Q: An arginine stands out on the target's helical face, among methionines, leucines and other small or oily residues. What is the target, and what binds it?

A: It is a phosphocarrier protein from Eggerthellaceae, possibly one domain of it, paired with a designed nanobody. All structures and outcomes here are computed predictions, judged at the interface, rather than measurements.

Q: Here are the sequences, each numbered sequentially rather than by an antibody scheme.

Target: MFSEKVTLVNPQGFHMRPASLIVAEVGKHDATVTIVRDGNEIPGNSLMAMMAAGIKCGEEIEIRAEGPEEEAAGRAIVDFIASGMGD

Starting nanobody: DVQLVESGGGLVQAGGSLGLSCAASGTISSLNIMGWYRQAPGKQREMVATSLSTGFTDYADSAKGRFTISRDNAKNTVYLQMNSLKPEDTAVYYCNYLDLSAPPGEPDYWGQGTQVTVSS

Predicted complex (target, then binder):
């Protein structure tokens, strides 16, 4: 299982565009991605759940990935978040 | 520019079905998300269903098991099949398009909406 913490650095945090890009990236990999915030698990393939969580700039979250491509999936998502999610 | 034209709204009795259509025209990116939102009088607009151009779909809890979003990429058209309709589904239904490859700050696009009325 891949597991790594990452902090959001973009001013708007998780909003529609970066959340949609995460869902798209997760779909490229044979792995299940889960976002963990304050012990709450958010499916990495659910736009609705990510938007409802409202994760903000400066929050630290954990990215978990499990499956044949867990390392690639987890690394891609962590690096995308760390880079500011295109913002 | 992107323009969205919704159709298929109307009046239907509770328990009935209705199909909505949204045709997108203009410069349509290969990486986009389209979706259906609704707004009842005096309520906030809420997300109903979304369709990523990569094939992923998602639904609000109120829509799961009753509504199905689908997409025809050749026509740049998204559909919402609504079954087992309830009076609380009464709202103006809006189509939305967002280009996911566009720079930050680029706006999403909205249709004018189509009225869905479910009578008891």
């Amino acid at each position: 299982m891949f597991s790594e913490k990452v902090t959001l650095v973009n001013p708007q945090g998780f909003h529609m565009r970066p959340a949609s890009l995460i869902v798209a990236e997760v779909g490229k990999h044979d792995a299940t991605v889960t976002i963990v915030r304050d012990g709450n698990e958010i499916p990495g393939n659910s736009l609705m759940a990510m938007m409802a969580a409202g994760i903000k700039c400066g929050e630290e979250i954990e990215i978990r990935a499990e499956g044949p491509e867990e390392e690639a999936a987890g690394r891609a998502i962590v690096d995308f978040i760390a880079s500011g999610m295109g913002d | 520019d992107v323009q969205l034209v919704e159709s298929g709204g109307g009046l239907v009795q509770a328990g009935g079905s209705l199909g909505l259509s949204c045709a997108a025209s203009g410069t349509i990116s290969s990486l986009n998300i389209m979706g259906w939102y609704r707004q009842a009088p005096g309520k906030q607009r809420e997300m109903v269903a979304t369709s990523l151009s990569t094939g992923f779909t998602d639904y609000a809890d109120s829509a799961k098991g009753r509504f199905t979003i689908s997409r025809d990429n050749a026509k740049n058209t998204v559909y919402l099949q609504m079954n087992s309709l309830k009076p609380e589904d009464t709202a103006v239904y809006y189509c939305n398009y967002l280009d996911l490859s566009a720079p930050p700050g680029e706006p999403d696009y909205w249709g004018q909406g189509t009225q869905v009325t479910v009578s008891s």

How do they meet?

A: The arginine is target R17, which hydrogen-bonds to the backbone of the binder's CDR3. CDR2 covers target V23, A24 and S46 to M48, while binder framework residue M47 rests against target M16 and M48. Every swap is in the binder, and each step is compared with the baseline, the best design so far.

Q: What does T50S/T54A do?

A: It gives a much poorer predicted binder. In CDR2, T50 lies against target L47 and T54 has no consistent contact. The variant cannot be placed reliably, so the cause is unclear.

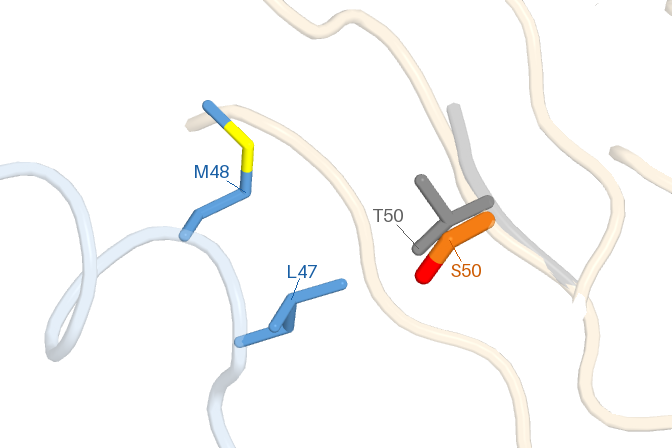
T50S near target L47 and M48, with the old side chain gray, the new one orange and target residues blue. In every panel, a dashed line is a polar contact in that particular model; only those that persist from model to model count as bonds in the text.

Q: And I33M/L100I?

A: This is expected to reduce affinity sharply. I33 in CDR1 touches target S20, and L100 in CDR3 lies against R17 and S20. Both swaps keep the oily character but change the shape, which may matter here, though no dependable pose emerges to show how.

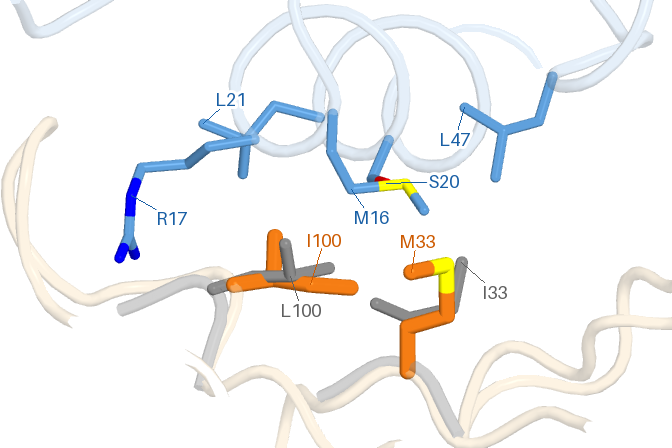
I33M/L100I laid onto the earlier pose, with target M16, R17, S20, L21 and L47.

Q: What about D58Y/L100I?

A: It is again a far poorer predicted binder, with an uncertain placement. D58 in CDR2 hydrogen-bonds to target S46 and the backbone of L47 and M48. A carboxylate suits the exposed amides at a helix's start, and tyrosine probably cannot substitute. But L100I recurs, so it too is suspect.

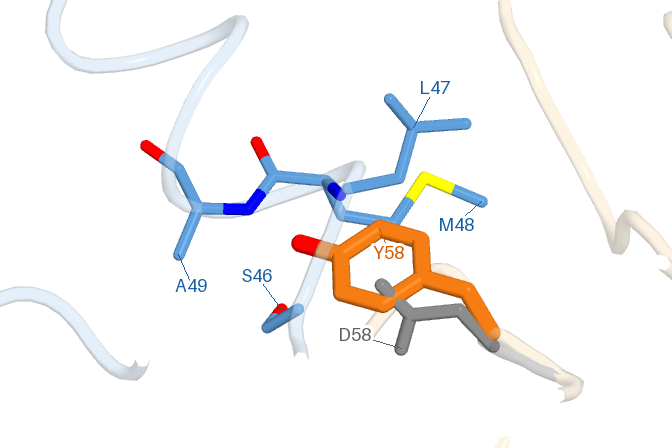
D58Y laid onto the earlier pose, beside target S46 to A49.

Q: How does L98F/S101G fare?

A: It is expected to reduce affinity. F98 meets target R17 as leucine does, and neither residue at 101 makes steady contact. However, binder D99 and E106 lose their backbone hydrogen bonds to R17. The bulkier ring or the flexible glycine may disturb CDR3's shape.

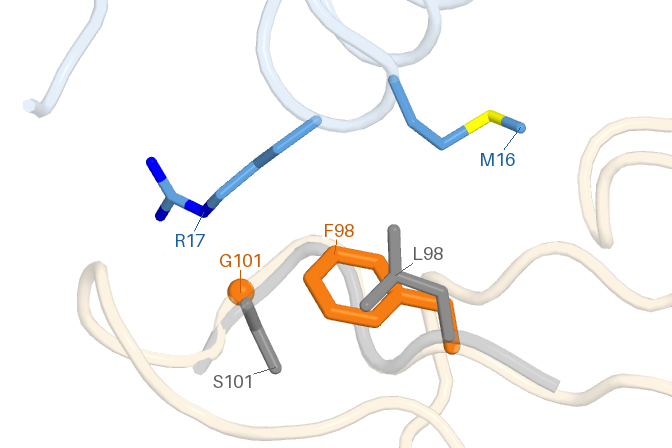
L98F/S101G with target M16 and R17.

Q: And D99N/S101L?

A: This is a better predicted binder and becomes the baseline. N99 only grazes target R17, where D99 has a backbone hydrogen bond, and L101 gains a faint contact with it. The swaps remove a charge and add oily surface to CDR3, but these contacts do not explain the gain.

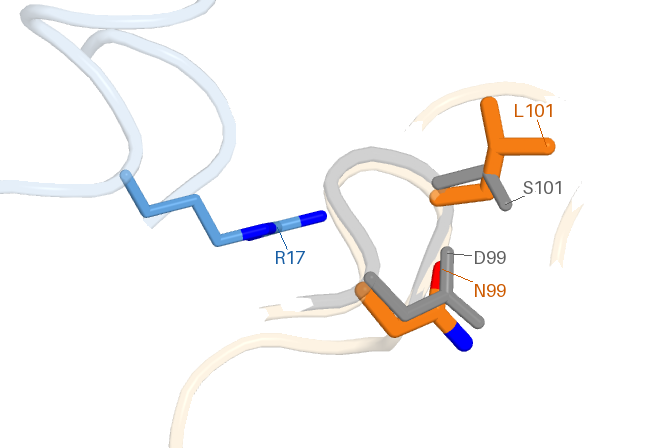
D99N/S101L beside target R17.

Q: What happens with T50Y/P104F?

A: Affinity is expected to drop steeply. Y50 keeps the contact with target L47, adds a hydrogen bond to its backbone and reaches M48. F104 lies against target D87 as proline does. Extra contacts are evidently not enough: tyrosine may crowd the interface, or CDR3 may miss proline's rigidity.

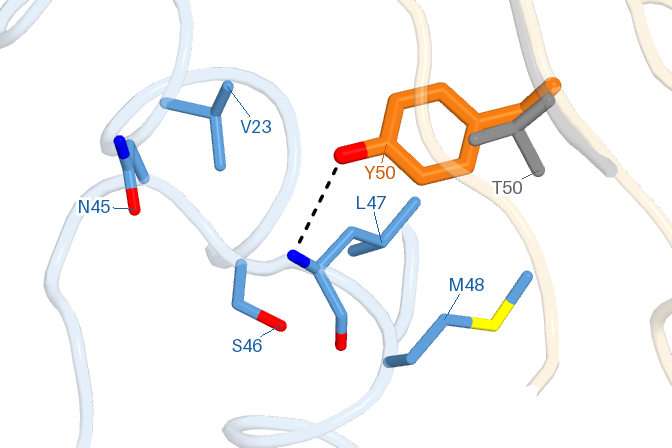
T50Y among target V23 and N45 to M48.

Q: And T50A/Y59N?

A: Predicted affinity is about unchanged, and the baseline stays. A50 only brushes target L47 and M48, and CDR2 position 59 skims M48 either way. Threonine therefore seems dispensable at 50, so lost bulk alone is a weak explanation for the T50S/T54A result.

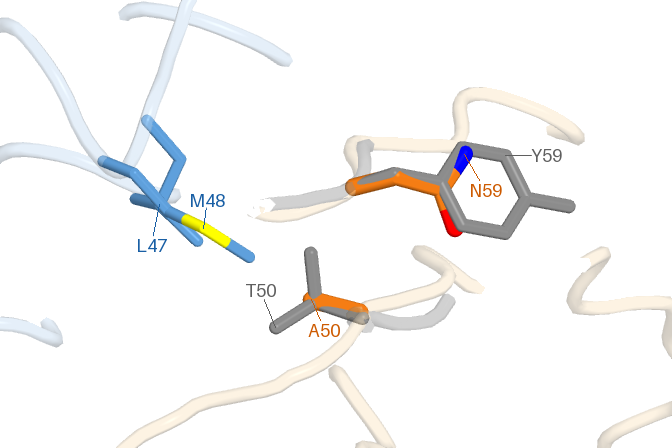
T50A/Y59N beside target L47 and M48.

Q: What does I33L/A102G do?

A: It is expected to enhance affinity, and both swaps are carried forward. Position 33 shifts from target S20 to M16 and L47, which are better partners for a hydrocarbon side chain. G102 keeps alanine's backbone hydrogen bond to R17. The new packing is a plausible cause, though glycine may also help the loop settle.

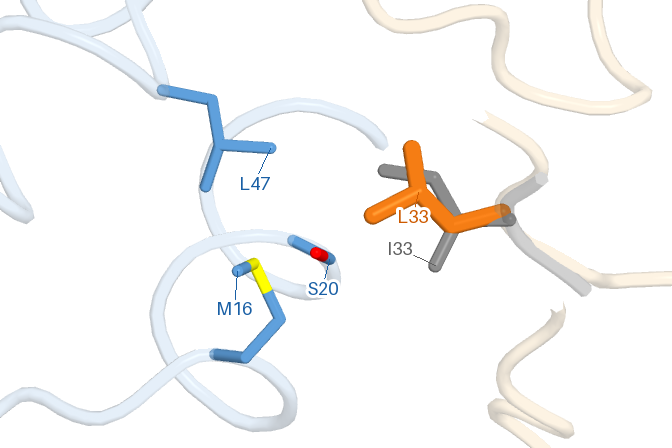
I33L with target M16, S20 and L47.

Q: How about L52V/Y59E?

A: The result is a poorer predicted binder. V52 in CDR2 still meets target V23 and A24, and E59 still skims M48. Binder F56 gains contact with target V26 and D58 packs against S46, but L98 loses target M16. The shorter valine or the new charge may shift how the nanobody sits.

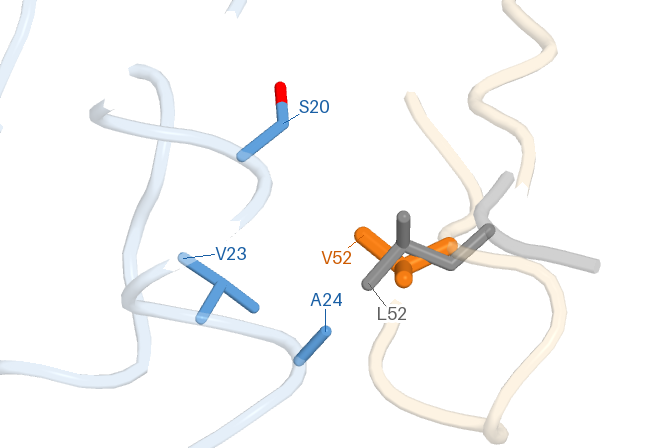
L52V facing target S20, V23 and A24.

Q: And L100Q/G102E?

A: A large loss of affinity is expected, and the nanobody docks differently. L100 nestles against target R17, S20 and L21, whereas Q100 just grazes S20 and L47. E102 loses glycine's backbone bond to R17 and forms no salt bridge. Polar side chains may fit this stretch badly, even with an arginine nearby.

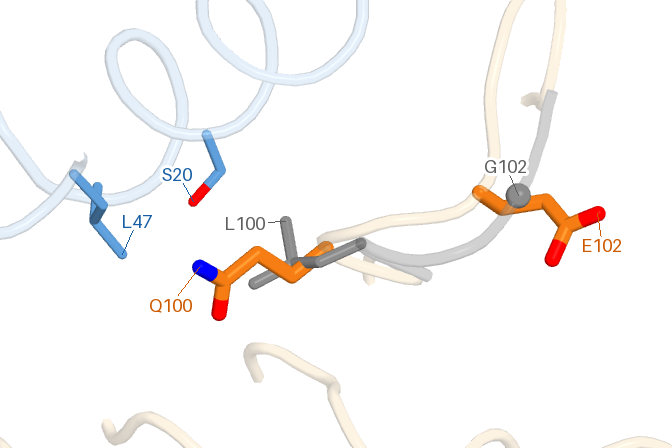
L100Q/G102E with target S20 and L47, the old binder laid onto the new pose.

Q: What comes of N99D/L101V?

A: It is about as good a predicted binder, so the baseline holds. In the current baseline N99 has a backbone hydrogen bond to target R17. With D99 that fades, but binder L100 gains one, while position 101 stays marginal. Restoring the negative charge brings no evident benefit, consistent with R17 being held through backbone.

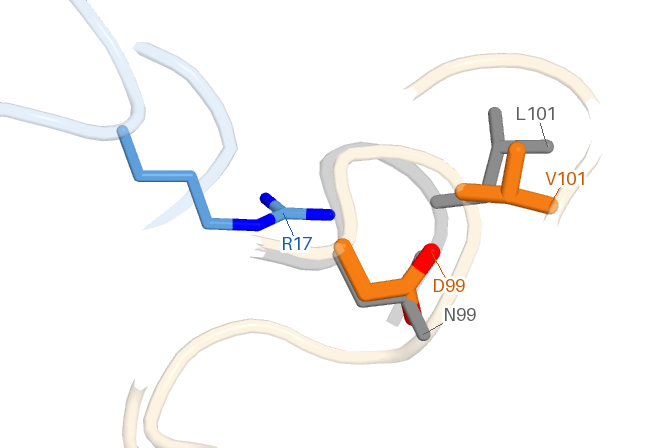
N99D/L101V next to target R17.

Q: And S30R/F56I?

A: This is a better predicted binder and is the new baseline. Position 30 in CDR1 makes no consistent contact before or after. I56 in CDR2 lies against target V23 like the phenylalanine, and D58 now packs against S46 besides bonding to it. The smaller side chain may let CDR2 sit closer, but neither swap is tested alone.

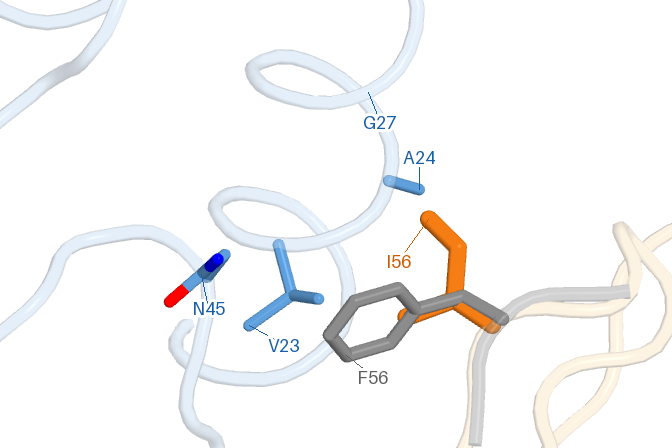
F56I with target V23, A24, G27 and N45.

Q: What about L33F/T50E?

A: It is expected to reduce affinity greatly. The binding pose changes, with F33 meeting target M16 and R17 instead of M16 and L47. E50 leaves L47 and hydrogen-bonds to target H15 and the backbone of M16 and R17. Oily L47 is probably a poor neighbor for a charge, and the ring may be too large.

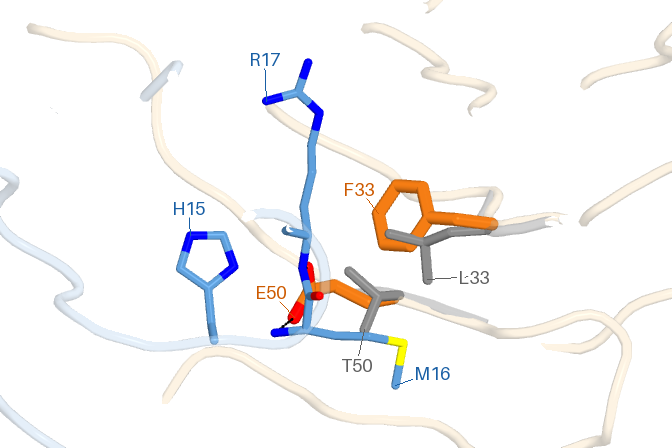
L33F/T50E with target H15, M16 and R17, the old binder laid onto the new pose.

Q: How does L52F/E106W turn out?

A: It makes a much poorer predicted binder. F52 adds target S20 and L47 to V23 and A24, while W106 in CDR3 loses the backbone bond to R17. Binder L33, M47 and L100 also lose their packing with target M16, M51 and R17, respectively. The larger rings may prop the surfaces apart.

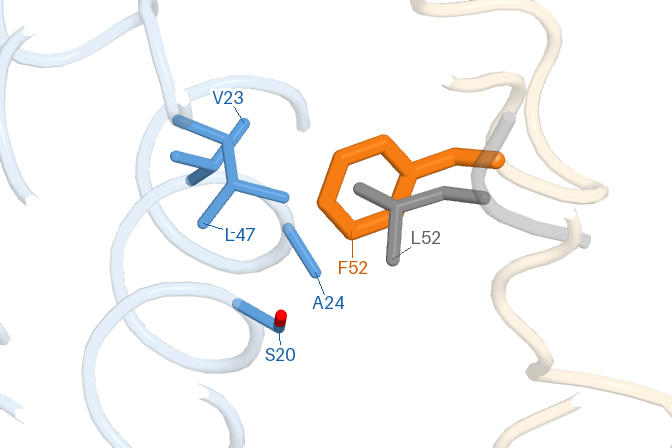
L52F among target S20, V23, A24 and L47.

Q: And D58T/P103Y?

A: Affinity is expected to fall a long way, and the prediction settles on no reliable pose. Threonine is shorter and uncharged, so it likely cannot reproduce D58's bonds to target S46, L47 and M48. Replacing P103 may also loosen a part of CDR3 whose backbone now bonds to R17.

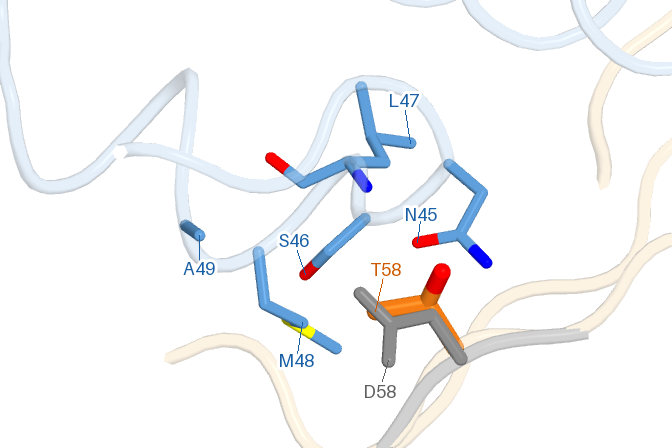
D58T laid onto the earlier pose, beside target N45 to A49.

Q: What does L52W/D58Q do?

A: It is a far poorer predicted binder, again without a trustworthy placement. Tryptophan may overfill leucine's space beside target V23 and A24. Glutamine can form hydrogen bonds, but is longer than aspartate and neutral, so it may miss the arrangement at S46 to M48.

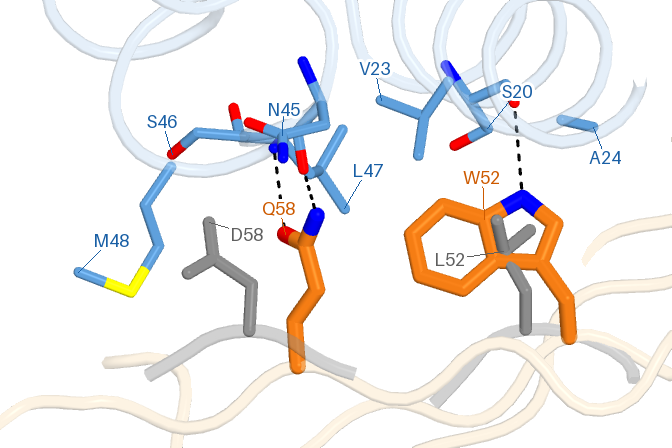
L52W/D58Q with target S20, V23, A24 and N45 to M48.

Q: And L100R/P103A?

A: This is expected to reduce affinity severely, and the variant's position is uncertain. R100 would replace leucine's packing against target R17, S20 and L21 with a positive charge beside R17. A103 could still offer a backbone bond, but lacks proline's stiffness. Either could be responsible.

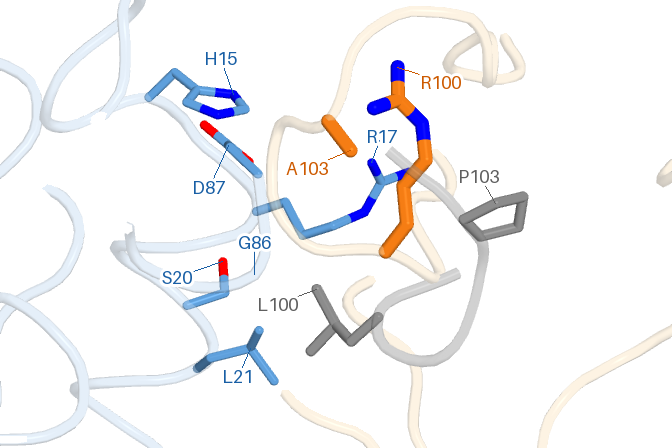
L100R/P103A laid onto the earlier pose, with target H15, R17, S20, L21, G86 and D87.

Q: Which design comes out best?

A: The one carrying S30R/I33L/F56I/D99N/S101L/A102G. It is a much better predicted binder than the start, with a confidently modelled interface.

Its sequence is: DVQLVESGGGLVQAGGSLGLSCAASGTISRLNLMGWYRQAPGKQREMVATSLSTGITDYADSAKGRFTISRDNAKNTVYLQMNSLKPEDTAVYYCNYLNLLGPPGEPDYWGQGTQVTVSS

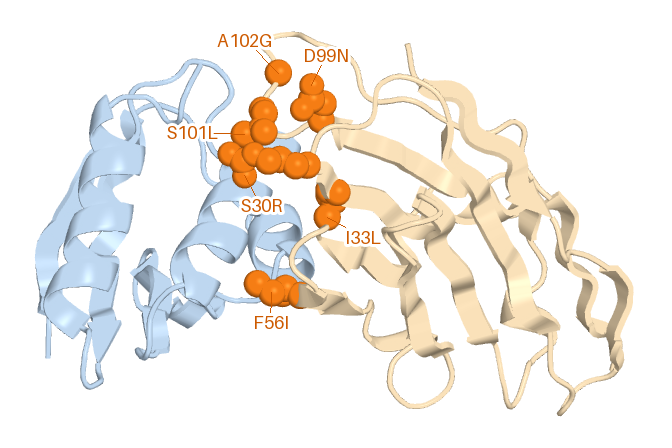
The final complex, with the target pale blue, the binder pale orange and the changed side chains as orange spheres.

Q: What does this target want from a binder?

A: The predictions favor a CDR3 that offers backbone hydrogen bonds to target R17, here from N99, P103 and E106. Binder L98 and L100 flank it, covering target M16, R17, S20 and L21, and P104 meets D87. They also favor aspartate at binder 58, bonding to target S46 and the backbone of L47 and M48.

The rest is mostly medium-sized hydrophobic side chains: binder L33 against target M16 and L47, M47 against M16, M48 and M51, L52 against V23 and A24, and I56 against V23. Position 50, facing target L47, accepts threonine or alanine.

The predictions disfavor aromatic rings at 33, 50, 52 and 98, charge at 50 or 102, and replacing D58, L100 or the CDR3 prolines. Because all swaps come in pairs, each of these warnings is an inference.